Engineer: How can a small protein satisfy a site that mixes greasy side chains and strand backbone with polar, charged loops? The target is a ubiquitin-like protease family profile domain-containing protein from leotiomyceta.

Target sequence: MPSNKARLYVALYVRGGAAKMPGEEDTYHWALLVGPKSDKADDEEKPATMAPMQMILIRILIGKIEHTDRLAQILQQIPIRQEQQGWNCVLWIKEALSVLQAATNVMGTSVLDWEAVRSAAMSYCQRKRDEHRFDGTTNVDTSRIPTFDLIQGKETIK

Starting 63-residue minibinder: MVEFEFKFKYKDKTYEAKLYDNGLLEFYKKFGDNSYLLLYPPDNPEEADKVLSKYFDDVKKIQ

Structure prediction before any mutation:
Amino acid sequence: MPSNKARLYVALYVRGGAAKMPGEEDTYHWALLVGPKSDKADDEEKPATMAPMQMILIRILIGKIEHTDRLAQILQQIPIRQEQQGWNCVLWIKEALSVLQAATNVMGTSVLDWEAVRSAAMSYCQRKRDEHRFDGTTNVDTSRIPTFDLIQGKETIK
Amino acid sequence: MVEFEFKFKYKDKTYEAKLYDNGLLEFYKKFGDNSYLLLYPPDNPEEADKVLSKYFDDVKKIQ
């Protein structure tokens, strides 16, 4: 279980295939990450090790969690609607944000508006791509995940 | 409800994965005094299998 006052992040991953959504949000795979308020500078405790399957690109800190167990229970119950035409992980995230926005006593200070989160995630990921953060041609610490804190409106890990 | 779950080791660290009967894929990892929970909604069942295939040797899938 995460520690008290854990944070909620939107995480974007490398995804194959062409985007099909009008806003191209499905250029990436979207997931939710619950973790500590800050990653200490310790190498082996970095959140990059939570992504053993696909390359994680960025994360957006979207809020403080007041009741982590309740948040997890709510999110685990949100339907995976794979049988619906056009449904994908992006729509799951949109539904999750809506459910959390309506829930009481789960989130503390947070930004749960879909358009705000979508805009931040898409623009930040594009900015890091434009900076060649992910293509191996720059000398960056690939064990750290670029992180934008949407609450403060600033990048906290580059 | 959890459809199946397993634990595995990678570079001396223990990871936990669960696939829920609704299709949600979950990863949990404890790091010292901290922990991380990843909620990963696969687009389709093949994606879930691809994500988990690396660890198939350690876990019976048919549970």
């Amino acid at each position: 279980m995460p520690s008290n006052k854990a944070r909620l992040y939107v995480a974007l991953y490398v995804r194959g295939g062409a985007a099909k959504m009008p806003g191209e949000e499905d250029t990436y795979h979207w997931a939710l990450l619950v973790g500590p308020k800050s990653d200490k500078a310790d190498d082996e405790e970095k959140p990059a090790t939570m992504a053993p399957m696909q390359m994680i690109l960025i994360r957006i800190l979207i809020g403080k969690i007041e009741h982590t167990d309740r948040l997890a229970q709510i999110l685990q119950q949100i339907p995976i609607r794979q049988e619906q035409q056009g449904w994908n992980c992006v729509l799951w995230i949109k539904e999750a944000l809506s459910v959390l926005q309506a829930a009481t006593n789960v989130m503390g200070t947070s930004v749960l508006d879909w358009e705000a989160v979508r805009s931040a995630a898409m623009s930040y990921c594009q900015r890091k791509r434009d900076e060649h953060r992910f293509d191996g041609t720059t000398n960056v610490d690939t064990s750290r995940i670029p992180t934008f804190d949407l609450i403060q409106g600033k990048e906290t890990i580059k | 409800m959890v459809e199946f779950e397993f634990k595995f080791k990678y570079k001396d660290k223990t990871y936990e994965a669960k696939l829920y009967d609704n299709g949600l894929l979950e990863f949990y990892k404890k790091f010292g005094d901290n922990s991380y929970l990843l909620l990963y909604p696969p687009d389709n069942p093949e994606e879930a299998d691809k994500v988990l295939s690396k660890y198939f040797d350690d876990v019976k899938k048919i549970q």

Analyst: It has to bury the greasy surface while leaving polar groups with partners. All structures and outcomes here are computed, with no experiment behind them.

Engineer: Taking the start as the incumbent, our best so far, where does L24Y+N34H+S35N+E47H stand?

Analyst: Far behind, by prediction, with no reliable pose. Binder L24 normally rests against target Q76, I80 and W92, and binder E47 hydrogen-bonds to target H29. Tyrosine may crowd the leucine's niche, though any of these mutations could contribute.

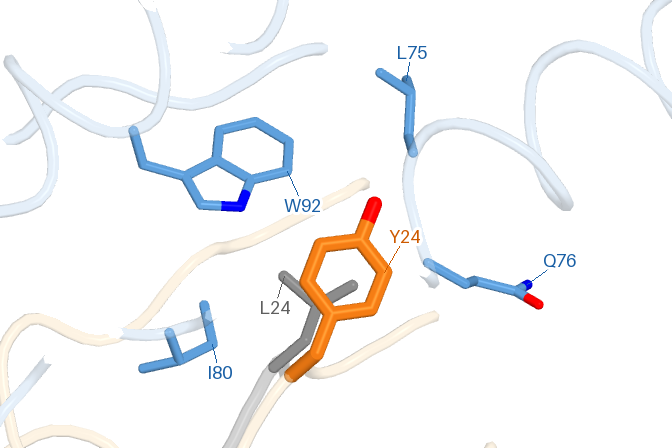
L24Y near target Q76, I80 and W92, with the old side chain gray, the new one orange and target residues blue. Only one of the repeated predictions is pictured each time, with dashes for its possible hydrogen bonds; some don't hold up in repeat predictions, and the text doesn't count them.

Engineer: Is N22V+G23D worse at binding than the incumbent?

Analyst: Yes, predicted far worse, and its placement is uncertain. Valine cannot reproduce a side-chain hydrogen bond from binder N22 to target Q76's backbone. Binder G23 only grazes target I80, but may leave little room for a side chain.

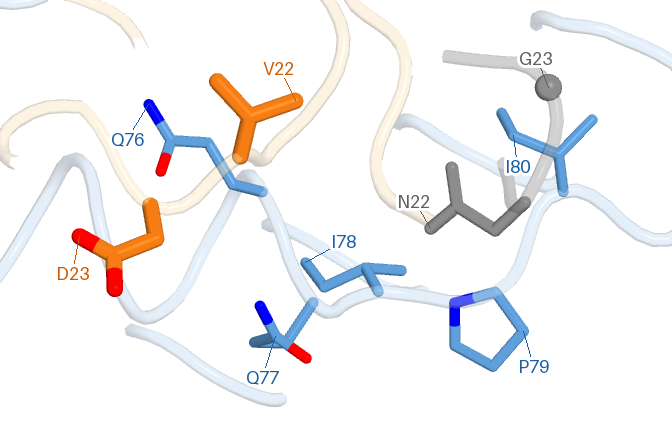
N22V+G23D overlaid on the earlier pose, beside target Q76, I78 and I80.

Engineer: With Y20N+G23D+F31I+E47L, is binding tightened or loosened?

Analyst: Greatly loosened, by prediction, with no dependable pose. The binder gives up aromatic rings that meet target Q76 and the E44, E45 and M50 patch, plus its glutamate partner for target H29. The costs cannot be separated.

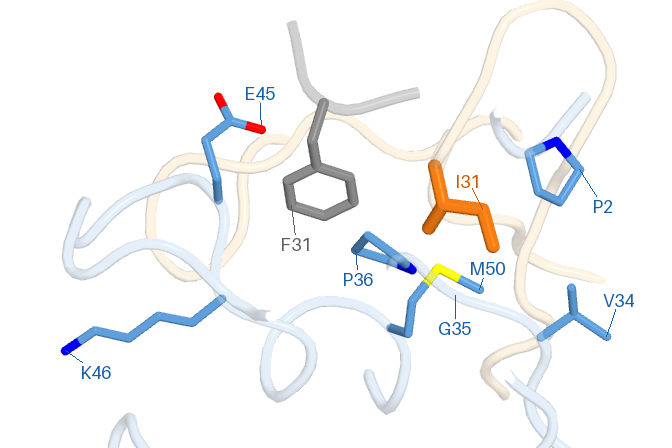
F31I overlaid on the earlier pose, near target E45 and M50.

Engineer: Where does Y20F+D43E stand?

Analyst: Ahead in predicted binding, so it becomes the incumbent. Binder F20 still lies against target Q76, so the lost hydroxyl's hydrogen bond seems dispensable. Binder E43 keeps the salt bridge to target R15 and the hydrogen bond to target C89's backbone, and now packs against C89 too. Its longer reach may help, though neither mutation is tested alone.

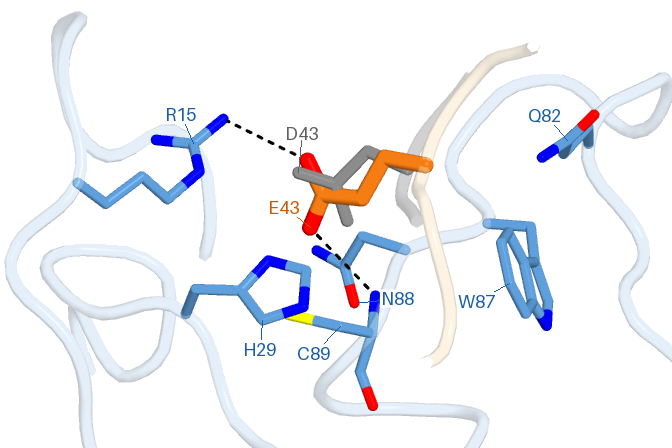
D43E among target R15, N88 and C89.

Engineer: Does E26D+N34E+N44G+E47A bind worse than this new incumbent?

Analyst: Yes, far worse in the model, which finds no convincing pose. Binder E26 and E47 hydrogen-bond to target Q76 and H29 respectively. Aspartate may fall short of the first, and alanine cannot replace the second.

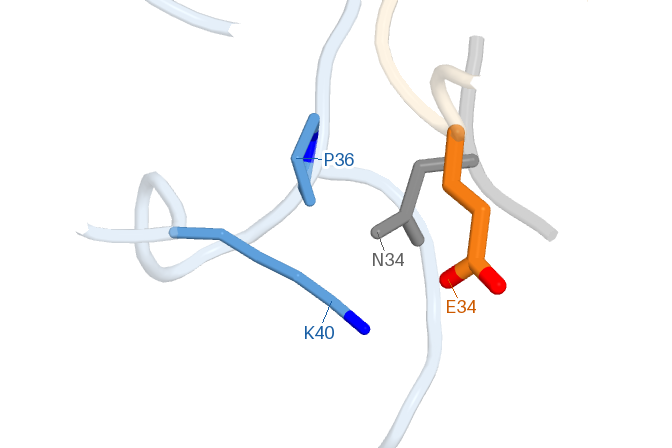
N34E overlaid on the earlier pose, near target P36 and K40.

Engineer: Does Y15S+N22Y tighten or loosen binding?

Analyst: It is predicted to loosen it. Serine at binder position 15 scarcely reaches target M50, where tyrosine rested. Binder Y22 keeps the hydrogen bond to target Q76's backbone but loses the one to I78, and binder Y10 lets go of target A51 and Q54.

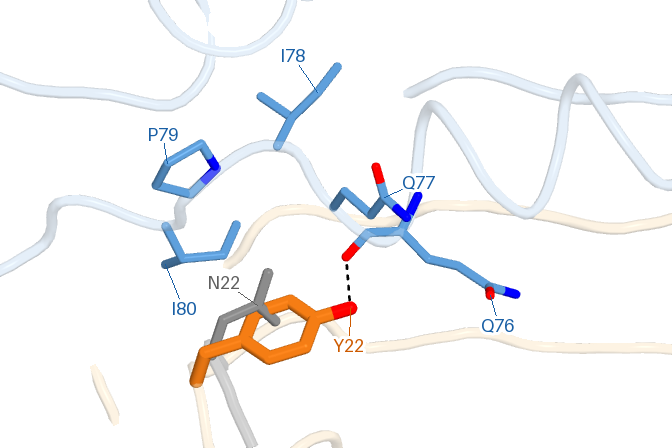
N22Y beside target Q76, I78 and I80.

Engineer: How does F20Q+F27W+L38W+E43L compare?

Analyst: It is computed to fall far behind, without a trustworthy pose. Leucine cannot keep the salt bridge to target R15. The tryptophans may also be too bulky where binder F27 meets target P52 and binder L38 meets target Y13, L33 and P52.

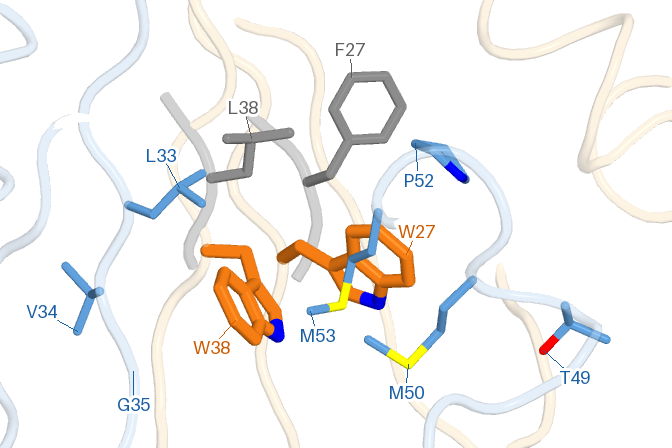
F27W+L38W near target L33, M50 and P52.

Engineer: Is N22W+E26S+N34W+Y36N a worse binder?

Analyst: Yes, predicted much worse, with its position unresolved. It replaces binder N22 and E26, both hydrogen-bonded to target Q76, and binder N34 and Y36, both against target P36. No single mutation can be blamed.

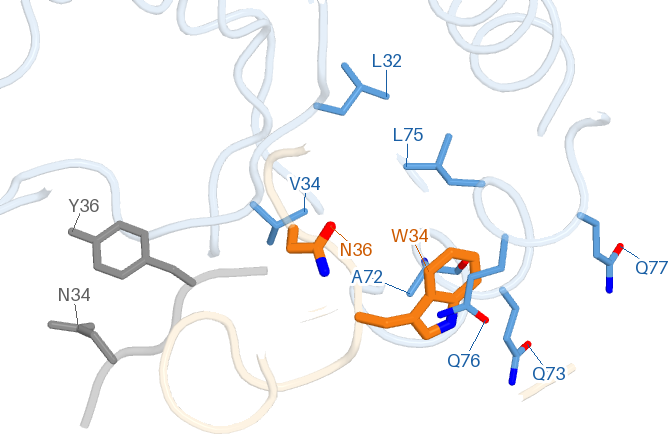
N34W+Y36N overlaid on the earlier pose, with target L32, V34 and Q76.

Engineer: Is binding tighter or looser with F20N+L39S?

Analyst: Much looser, the prediction says, and no clear pose emerges. Binder L39 pairs its backbone with target L32 and nestles against target L32 and L75, while binder F20 covers target Q76. Small polar replacements probably leave that surface poorly filled.

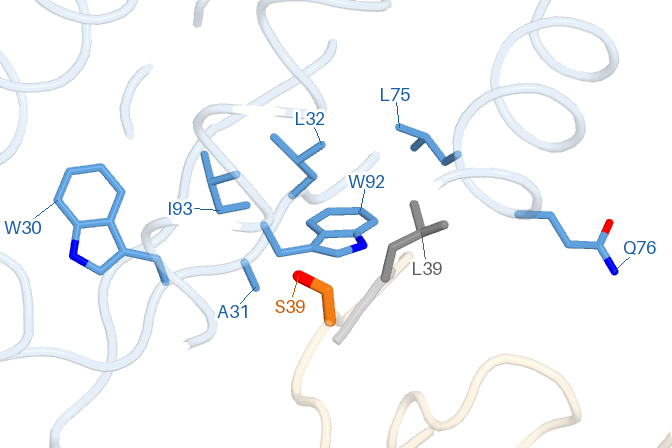
L39S near target L32, L75 and W92.

Engineer: Where does N22E+L37K+L38F+Y55Q place?

Analyst: Far behind in predicted binding. Binder K37 keeps its backbone pairing with target V34, but binder E22 trades hydrogen bonds to target Q76 and I78 for backbone pairing with I80. Binder F38 leaves target Y13 and P52 for M50 and I56. Binder Q55, Y10 and Y15 lose their hold on target A51, Q54 and M50 respectively, so the damage may be cumulative.

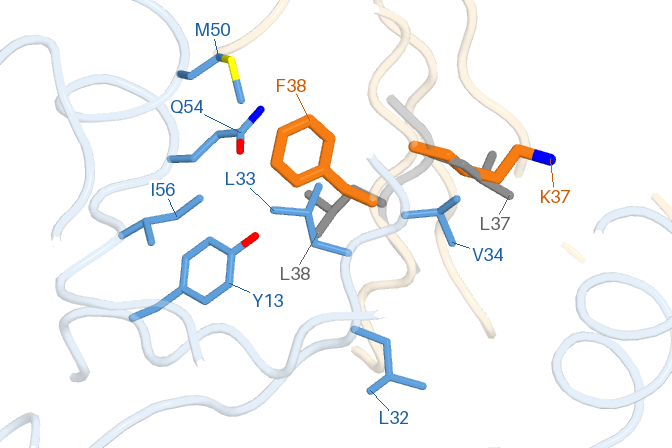
L37K+L38F with target Y13, L33, V34 and I56.

Engineer: Is N22M+G23I worse than the incumbent?

Analyst: Yes, far worse as modelled, with no settled pose. Methionine lacks the amide that binder N22 offers the backbone of target Q76 and I78, and isoleucine adds bulk near target I80. Either could disturb this turn.

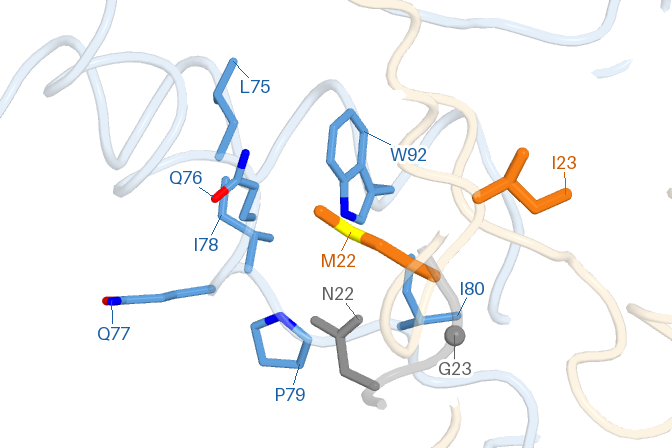
N22M+G23I overlaid on the earlier pose, beside target Q76, I78 and I80.

Engineer: Does K29V+F31N+N44S+P45K tighten or loosen binding?

Analyst: It tightens predicted binding, and these mutations join the incumbent. Binder V29 settles against target M50, whereas lysine had no steady contact. Binder N31 largely withdraws from target E45, and binder S44 and K45 only brush target Q82, as before. The valine may help, but binder Y10 also loses target A51 and Q54, so contacts explain the gain only partly.

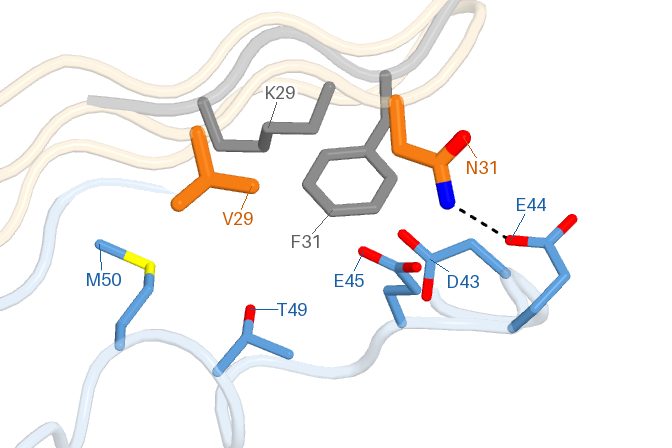
K29V+F31N near target E45 and M50.

Engineer: Where does N31S+L38F+K50F+V51E stand against that design?

Analyst: About level, by prediction, so the incumbent stays. Binder F38 keeps target L33 and M50 and exchanges Y13 for M53 and I56, while binder E51 loses valine's contact with target P52. Gains and losses may cancel.

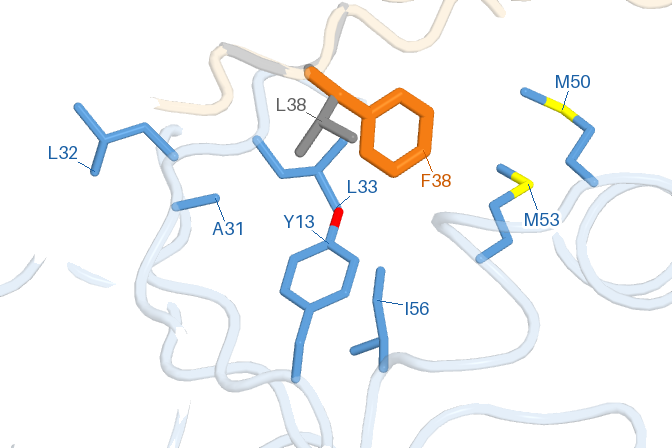
L38F among target L33, M50, M53 and I56.

Engineer: Does G23N+N34G+L38R+E43D bind worse?

Analyst: Yes, it is predicted worse. Binder R38 hydrogen-bonds to target Y13 but loses M50, and its charge may suit this greasy patch poorly. Binder G34 loses a hydrogen bond to target D43. The binder's own D43 keeps the salt bridge but no longer packs against target H29 or C89.

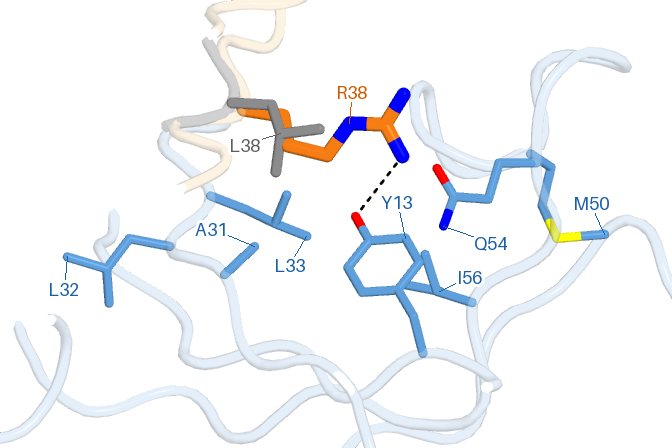
L38R among target Y13, L33 and M50.

Engineer: With N22Y+P41F, is binding tightened or loosened?

Analyst: Sharply loosened in the model, with no credible pose. Binder P41 tucks against target A31, C89 and W92, its backbone hydrogen-bonded to target H29. The earlier N22Y design keeps a pose, which suggests that phenylalanine overfills the proline's pocket.

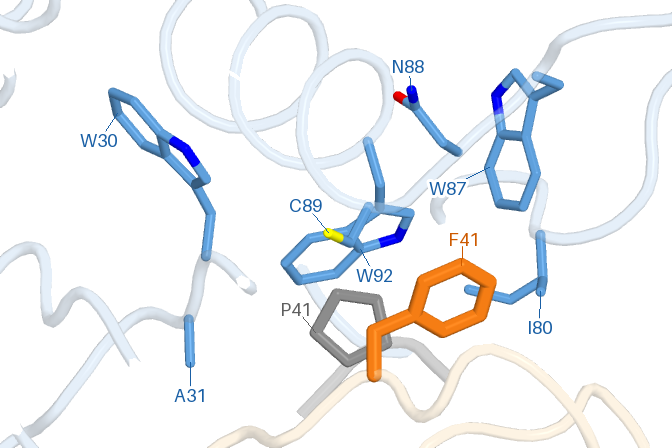
P41F among target A31, C89 and W92.

Engineer: How does Y36A+K54R rank?

Analyst: Roughly level in predicted binding, and it is not carried forward. Binder A36 gives up the ring's packing against target G35, P36, P47 and M50, while binder R54 gains target P52. Either the ring matters less than it appears to, or new contacts compensate.

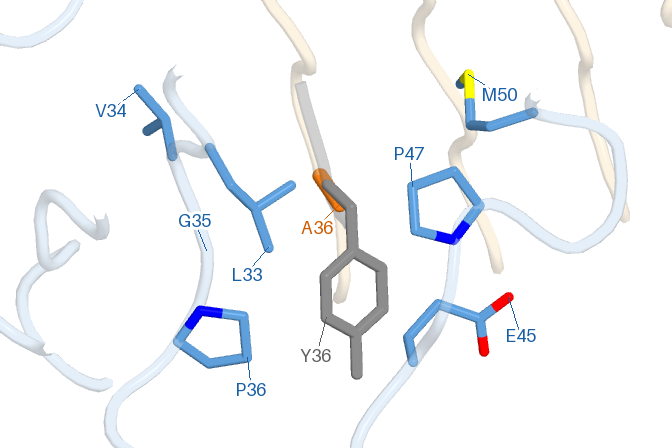
Y36A near target G35, P36, P47 and M50.

Engineer: Is N34E+Y40S worse at binding?

Analyst: Yes, predicted far worse. Binder E34 swaps a hydrogen bond to target D43 for contact with P36. Binder S40 hydrogen-bonds to target H29, where tyrosine packed, but the pose shifts, and binder P41 and E43 lose their hydrogen bonds to target H29 and C89 respectively. The tyrosine may brace that loop.

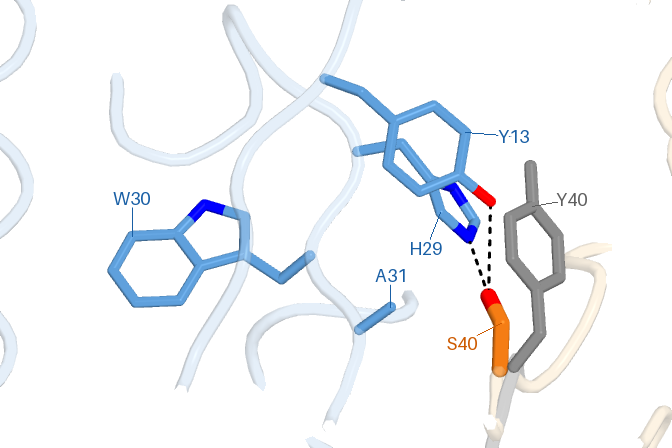
Y40S near target Y13 and H29.

Engineer: Which design is best overall?

Analyst: Y20F+K29V+F31N+D43E+N44S+P45K, predicted to bind far better than the start, with a confidently modelled interface.

Final sequence: MVEFEFKFKYKDKTYEAKLFDNGLLEFYVKNGDNSYLLLYPPESKEEADKVLSKYFDDVKKIQ

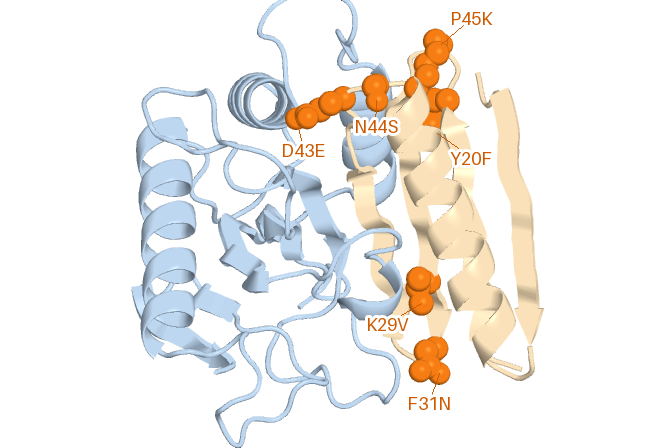
The final complex, with the target pale blue, the binder pale orange and side chains changed from the start as orange spheres.

Engineer: What does this target want from a binder?

Analyst: The predictions favor a strand that pairs binder L37 and L39 with the backbone of target V34 and L32. They favor hydrophobic side chains at binder positions 38 and 39, tyrosine at 40 against target H29, compact proline at 41 against target W92, and glutamate at 43 reaching target R15 and C89.

Around target Q76, they favor the binder's aromatic F20, hydrogen-bonding N22 and E26, tiny G23 and aliphatic L24. The best design also sets binder V29 against target M50 and keeps binder E47 bonded to target H29. Binder positions 31, 36, 44 and 45 accept some change.

They disfavor replacing the binder's N22 or G23, adding bulk at 41, putting charge at 38, or using small polar residues at 20, 39 and 40. Because the mutations come in groups, each preference remains an inference.